Mutating a minibinder against the IS66 accessory protein TnpB

The starting design is a 90-residue minibinder with no reliably predicted position on its target, the IS66 family insertion sequence element accessory protein TnpB from Planctomycetia (possibly a single domain of it).

Target sequence: MMQSSLLAVASSEIYLYTSAVDMRRSFDGLMSIVQSEFKRDVRAGDLFVFINKRGDRLKALWWDSDGLAIFMKRLECGTYQRPLATDIKGCHLTLDRVQLGLLLSGIELTSVQRRKRYQPPNIPQ

Starting design: QKNLTIEVFSPGSAFGKGPPLATYDASKMTREEIKELFAELMKSGVIVKLTDGKNSLILENAPEDEAKEFVDDFLDEFEEEEEEEEEEEQ

Co-folded model of the target and the binder:
């Protein structure tokens, strides 16, 4: 009943910004982050996801076929996980659609990744 | 003059992929009428899109106060672009 329709947005890549964002930022504020921090053009068709410090608000920015679109949602319960920048390269984490779904459901990405991953063929000690 | 349109979609829909539940010509509405419509629609749990053909604001499950604030921000940018276009054309 309360599934986010953001999963239905078609996109090439999904980027999650690792720093908390002040949720009063408008179109221009979020665009500035895309240009200065991601060094990318939103018109390329990627989805950019931002989360506030409390973790209960999410904004997404993407190029809709007609122009620029921004999506905003507040969680009724739980929080969105925002990874620390020190744990990843650069200012963002790239997500696939499964990881985006877990994030939107309030499930920790690292917890699921460690417990449910099948060991790859390349098995080091 | 640019058109300003409000479209309403079912929750969980890929907004814009199917027909909207309702469409409003916001070009004939005042700023306050647009804000109050958004606030009322947010109570119904639908997805609401405000677009000028170039940019879109899409809200799902936004509190009424925040919805009105984002509508104000969108309309402020829309009005600024109109003023710049008139100045450049003349």
């Amino acid at each position: 009943m309360m599934q986010s329709s953001l999963l239905a947005v078609a996109s090439s890549e999904i980027y999650l910004y690792t720093s908390a964002v002040d949720m009063r930022r408008s179109f221009d504020g979020l665009m500035s982050i895309v240009q200065s921090e991601f060094k990318r053009d939103v018109r390329a068709g990627d989805l950019f996801v931002f989360i506030n410090k409390r973790g209960d608000r999410l904004k997404a920015l993407w190029w809709d076929s007609d122009g620029l679109a921004i999506f905003m949602k507040r969680l009724e319960c739980g929080t969105y996980q925002r990874p620390l920048a020190t744990d990843i390269k650069g200012c963002h984490l790239t997500l696939d659609r499964v990881q985006l779904g877990l994030l939107l459901s309030g499930i920790e990405l690292t917890s699921v990744q460690r417990r449910k991953r099948y060991q790859p063929p390349n098995i080091p000690q | 003059q640019k058109n300003l349109t409000i479209e309403v979609f079912s929750p969980g829909s890929a907004f814009g992929k199917g027909p909207p539940l309702a469409t409003y010509d916001a070009s004939k509405m005042t700023r306050e009428e647009i804000k109050e419509l958004f606030a009322e629609l947010m109570k119904s749990g639908v997805i609401v899109k405000l677009t000028d053909g170039k940019n879109s604001l899409i809200l799902e499950n936004a509190p009424e106060d925040e919805a009105k604030e984002f509508v104000d921000d969108f309309l402020d940018e829309f009005e600024e672009e109109e003023e710049e276009e008139e100045e450049e054309e003349q």

Every structure and binding effect here, however believable, is computed rather than measured. Each step mutates the working design, the best binder so far, and is compared with it.

Step 1. F9P/I58S/F74W changes binder residues in the first strand, fourth strand and second helix, none with established contacts. Here's what the trio does to predicted affinity: it lowers it. The placement stays uncertain, so contacts cannot explain the loss.

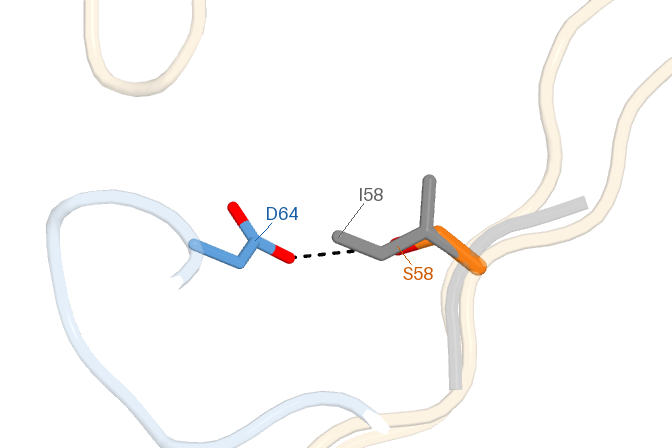
I58S near target Asp64, with the old binder overlaid on the new pose; in all close-ups the old side chain is gray, the new one orange and target residues blue. Only one of the repeated predictions is pictured each time, with dashes for its possible hydrogen bonds; only those that persist from model to model count as bonds in the text.

Step 2. F70V shrinks Phe70, which sits in the second helix with no known partner. If tested, it should come out level with the working design. Val70 is modelled against target Met72, but the mutation is not kept.

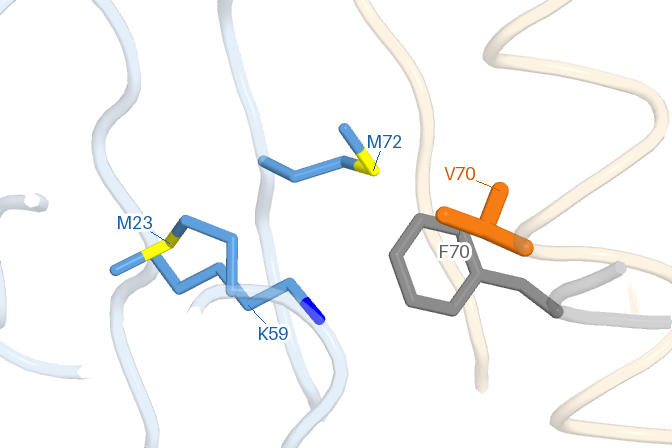
F70V with target Met23, Lys59 and Met72.

Step 3. E60A removes an acid from the fourth strand, where contacts are still undefined. Computed for E60A: weaker binding. No dependable pose emerges to show why.

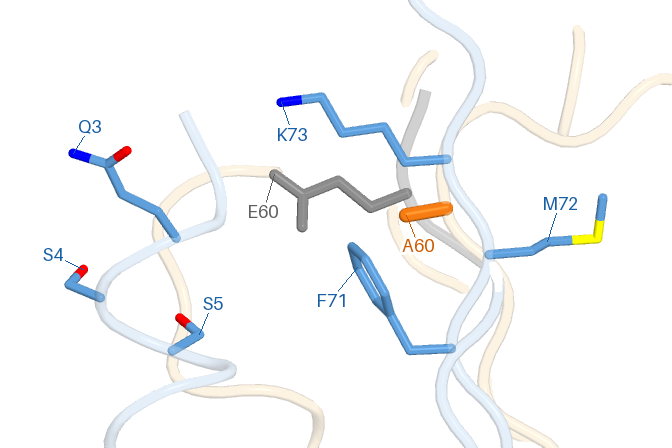
E60A with target Ser5, Phe71, Met72 and Lys73.

Step 4. F70L replaces the same unplaced Phe70 with a larger aliphatic residue than valine. Predicted affinity about matches the working design. Leu70 also meets target Met72, so exchanging these hydrophobic groups seems to matter little. Phe70 stays.

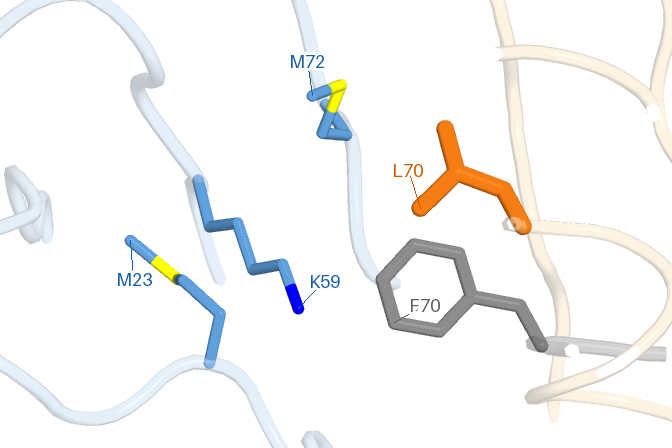
F70L with target Met23, Lys59 and Met72.

Step 5. N61Y puts an aromatic ring in the loop after the fourth strand, where Asn61 has no assigned contact. As I read the prediction, it is a loss for binding. The pose remains unresolved, as does the cause.

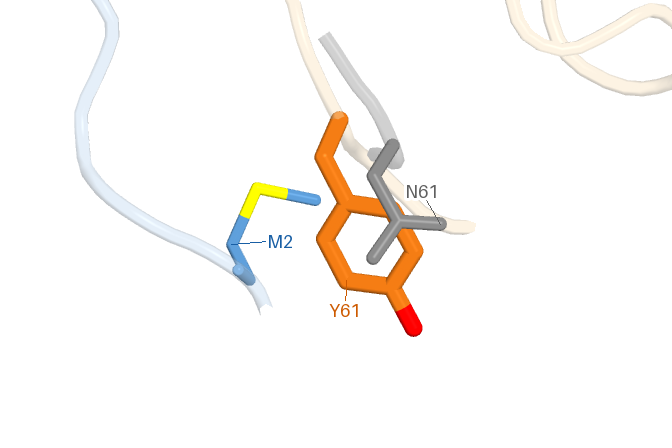
N61Y near target Met2, with the old binder overlaid on the new pose.

Step 6. F15L changes Phe15, a residue in an early loop with no settled partner. Here's what it does in the model: it lowers affinity. With the binder still unplaced, I cannot trace this to a contact.

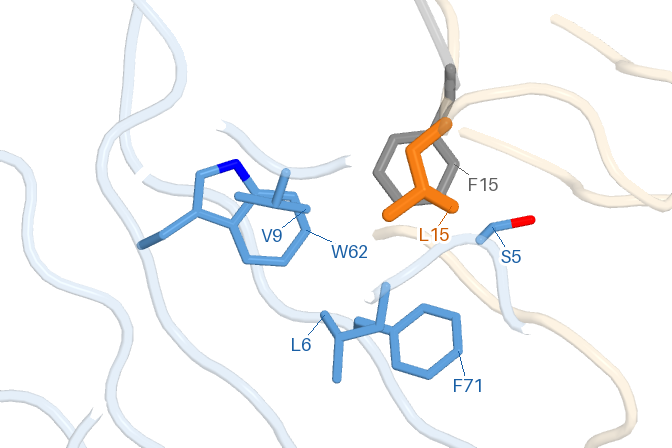
F15L with target Ser5, Leu6, Trp62 and Phe71.

Step 7. A62V enlarges Ala62, a loop residue without defined contacts. If tested, it should come out ahead of the working design. The binder now takes a credible pose, with Val62 against target Met72. The branched side chain probably covers the methionine better than a methyl group can. A62V is carried forward.

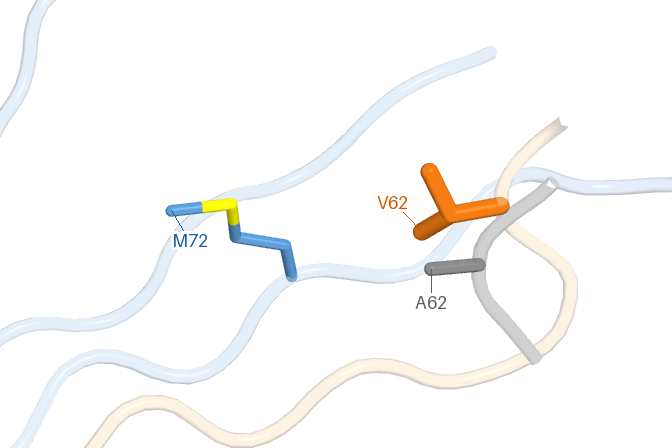
A62V with target Met72.

Step 8. K43A/E77R changes both helices. Lys43 has no lasting target contact, while Glu77 rests on target Phe27 and hydrogen-bonds to the backbone of Asp28, close to that residue's negative charge. Computed for the pair: tighter binding. Arg77 keeps the Phe27 contact and forms a salt bridge with Asp28, while Ala43 makes no steady contact. Turning repulsion into attraction is the likely reason, though neither mutation is tried alone. Both are kept.

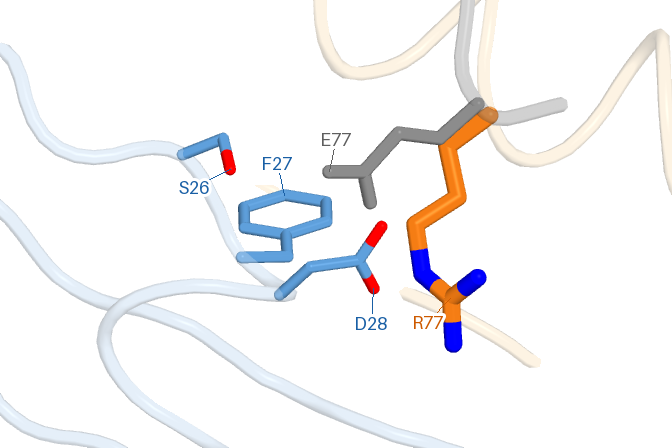
E77R with target Ser26, Phe27 and Asp28.

Step 9. E80R reverses another charge in the second helix, where Glu80 has no consistent partner. Predicted affinity is about the same as the working design's. Arg80 also pairs with target Asp28, but binder Phe78 loses touch with Phe27. The changes may cancel, or Arg77 may already satisfy the aspartate. Glu80 stays.

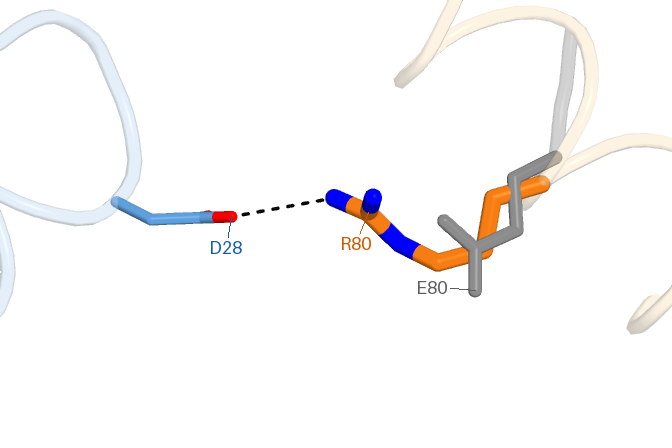
E80R with target Asp28.

Step 10. A14M/F15L/V62P alters three loop residues. Ala14 has no regular contact, Phe15 lies against target Trp62 and Phe71, and Val62 against Met72. The way I see it, this is a predicted loss for binding. Met14 reaches target Ala8, Leu15 touches Ser5 and Trp62 but not Phe71, and Pro62 retains Met72. Binder Asn61 gains a hydrogen bond to Arg74, but Leu57 and Leu59 leave Met72, and Phe78 leaves Phe27. Reduced hydrophobic packing may be responsible, though no single mutation can be blamed.

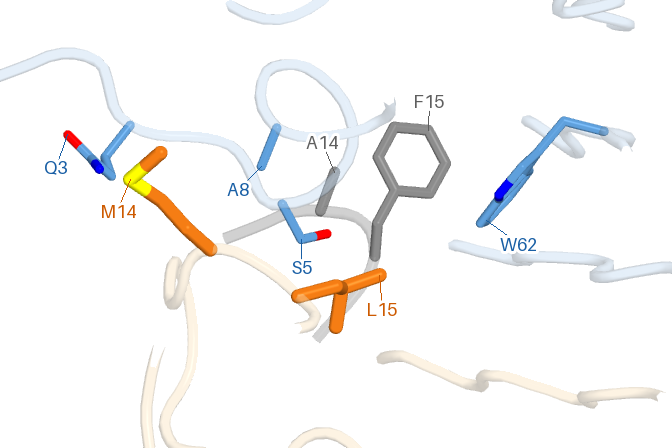
F15L and A14M with target Ser5, Ala8 and Trp62, the old binder overlaid on the new pose.

Step 11. A14F puts a ring in place of Ala14, which has no steady partner. Here's what it does to computed affinity: it lowers it. Phe14 reaches target Leu104, an added contact that does not explain the decline. The loop may tolerate bulk poorly here, which would also fit the methionine variant.

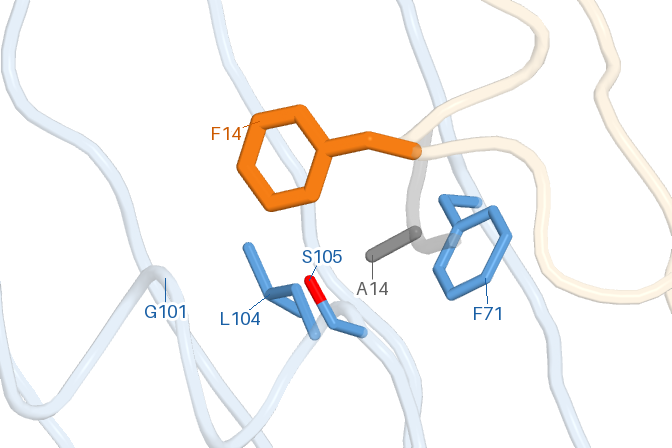
A14F with target Phe71, Gly101, Leu104 and Ser105.

Step 12. F15L/K54R/P63L changes three loops. Phe15 touches target Trp62 and Phe71, Lys54 shares a backbone hydrogen bond with Gly67, and Pro63 leans on Arg74. If tested, the trio should come out ahead of the working design. Leu15 keeps both aromatic partners and adds Ser5 and Leu6, Arg54 lies against Asp66, and Leu63 stays on Arg74, while binder Phe78 leaves Phe27. Leucine may fit the patch around Trp62 well here, but F15L fares worse alone in step 6 and in combination in step 10, so the credit belongs to the set. All three are kept.

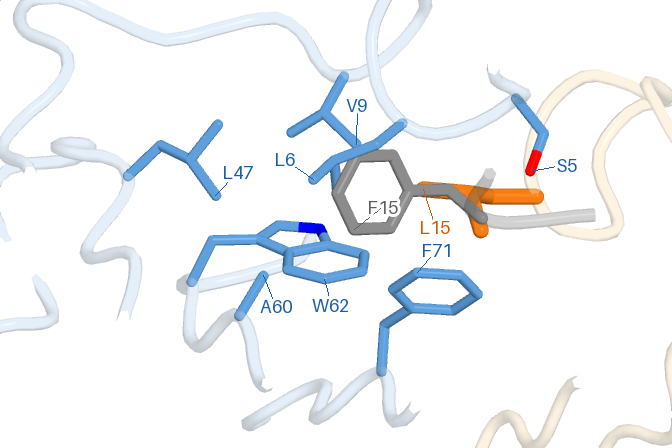
F15L with target Ser5, Leu6, Trp62 and Phe71.

Step 13. E60I replaces Glu60, which now contacts target Phe71 and Lys73, makes backbone hydrogen bonds with Met72 and Arg74, and forms a salt bridge with Lys73. Computed for E60I: far weaker binding. Ile60 preserves the packing and backbone bonds but loses the salt bridge, while binder Asn55 gains contact with Phe27. A hydrophobic group may sit poorly beside the lysine's charge.

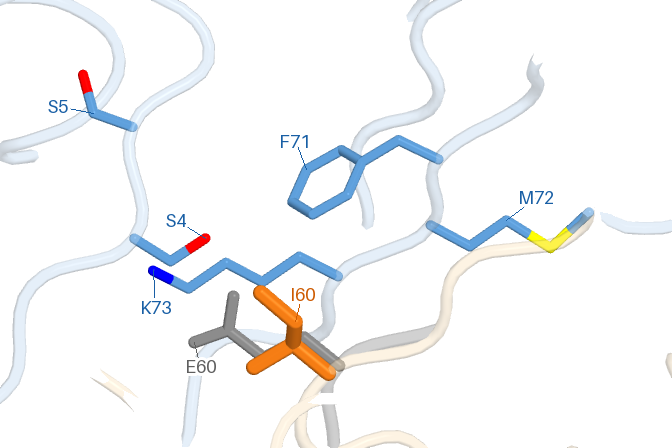
E60I with target Phe71, Met72 and Lys73.

Step 14. F70Q makes position 70 polar, where Phe70 currently rests on target Met72. Predicted affinity increases relative to the working design. Gln70 retains that contact and hydrogen-bonds to Lys59 and the backbone of Met23. Binder Asn55 also settles against Phe27, and Glu69 against Arg24. The amide probably satisfies polar groups that phenylalanine cannot, nor could valine or leucine on the starting design. F70Q is carried forward.

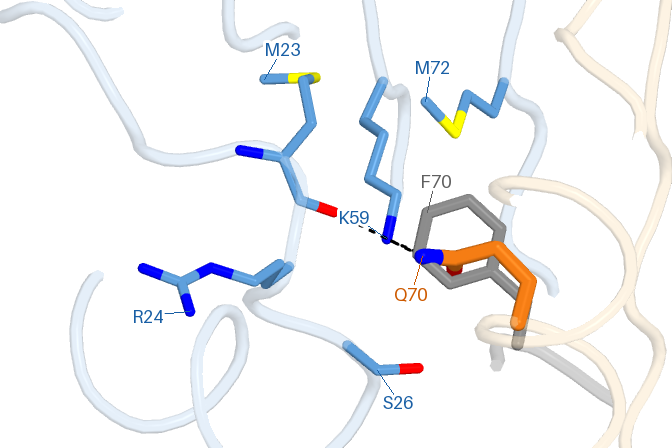
F70Q with target Met23, Lys59 and Met72.

Step 15. G12S/N55V/E60Y changes two loops and the fourth strand. Gly12 grazes target Met2, Ser4 and Ser5; Asn55 touches Phe27 and hydrogen-bonds to the Leu68 backbone; Glu60 has the contacts described in step 13. My reading of the prediction is a loss for binding. Ser12 only brushes Ser4, Val55 loses the hydrogen bond and makes only glancing contacts, and Tyr60 loses the salt bridge and the Arg74 backbone bond. Binder Arg54 shifts its backbone bond from Gly67, regained since step 12, to Leu68. Ser13 gains a bond to Ser5, but Ser56 leaves Ala69 and Glu69 leaves Arg24. Disturbed strand pairing is a plausible cause, with the blame unassigned.

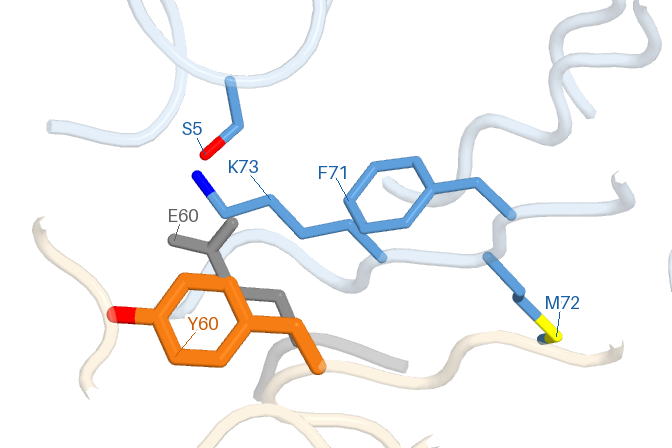
E60Y with target Phe71, Met72 and Lys73.

Step 16. E69Y changes Glu69, which lies against target Arg24 from the second helix. Here's what it does in the model: it leaves affinity about unchanged. Tyr69 touches the same arginine, suggesting that this contact does not need a negative charge. Glu69 stays.

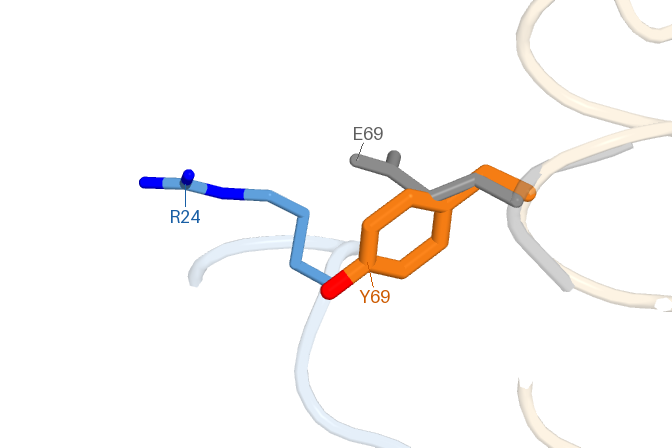
E69Y with target Arg24.

Step 17. S13D/N61S/E66K alters three polar residues. Ser13 skims target Ser4 and Ser5, Asn61 hydrogen-bonds with Arg74 and touches Glu76, and Glu66 forms a salt bridge with Arg57. If tested, the trio should come out far behind the working design. The binder no longer has a dependable pose. Lys66 could repel Arg57, and Ser61 may be too short to replace the asparagine, but the effects cannot be separated.

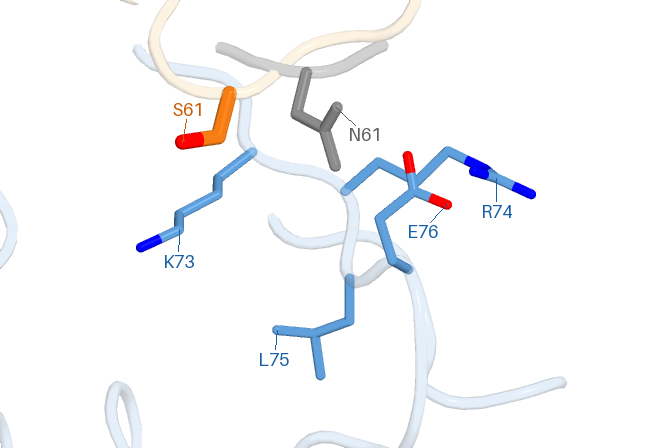
N61S with target Lys73, Arg74 and Glu76.

Step 18. E60S shortens Glu60, the salt-bridge partner of target Lys73. Computed for E60S: essentially unaltered binding. Ser60 keeps the packing and both backbone bonds without the salt bridge, while binder Leu15 loses contact with Trp62. The bridge therefore seems dispensable. Polarity may matter more, since alanine, isoleucine and the tyrosine-containing variant all fare worse. Glu60 stays.

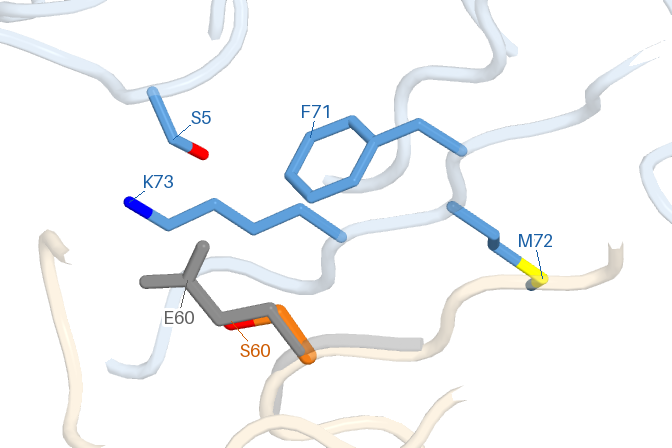
E60S with target Phe71, Met72 and Lys73.

The best design is the one from step 14, carrying F15L/K43A/K54R/A62V/P63L/F70Q/E77R. It has a confidently modelled interface and is predicted to bind far better than the start.

Final design: QKNLTIEVFSPGSALGKGPPLATYDASKMTREEIKELFAELMASGVIVKLTDGRNSLILENVLEDEAKEQVDDFLDRFEEEEEEEEEEEQ

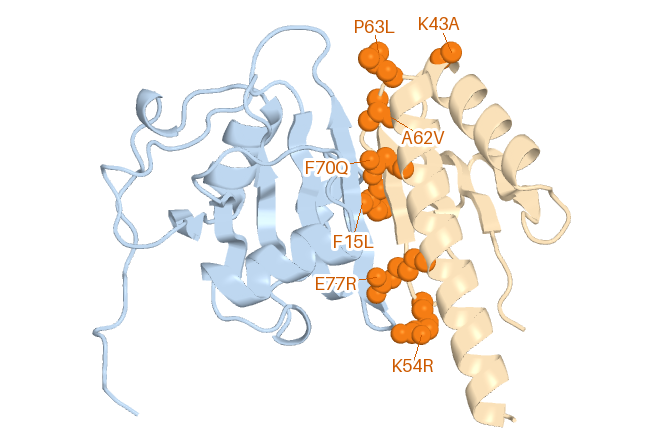
The final complex, with the target pale blue, the binder pale orange and side chains that differ from the start as orange spheres.

For this target, the predictions favor a binder whose residues 54 to 61 run alongside target residues 67 to 74, joined by backbone hydrogen bonds. Hydrophobic side chains flank that pairing: binder Leu15 and Ile58 on target Trp62 and Phe71, Leu57 on Ile70, Val62 on Met72, and Phe74 on Phe27. Binder Asn55 and Asn61 add hydrogen bonds near either end, and position 60 does best with a polar residue, glutamate or serine.

Along the binder's second helix, the predictions favor matched polar partners: an acid at 66 for target Arg57, glutamine at 70 for Lys59 and the Met23 backbone, aspartate at 73 for Ser26, and arginine at 77 for Asp28. Position 69 accepts glutamate or tyrosine, and a further arginine at 80 brings no clear gain. They argue against bulk at 14, hydrophobic residues at 60 and, on the evidence of combined mutations, like charges facing target Asp28 or Arg57 and changes that disturb the strand pairing.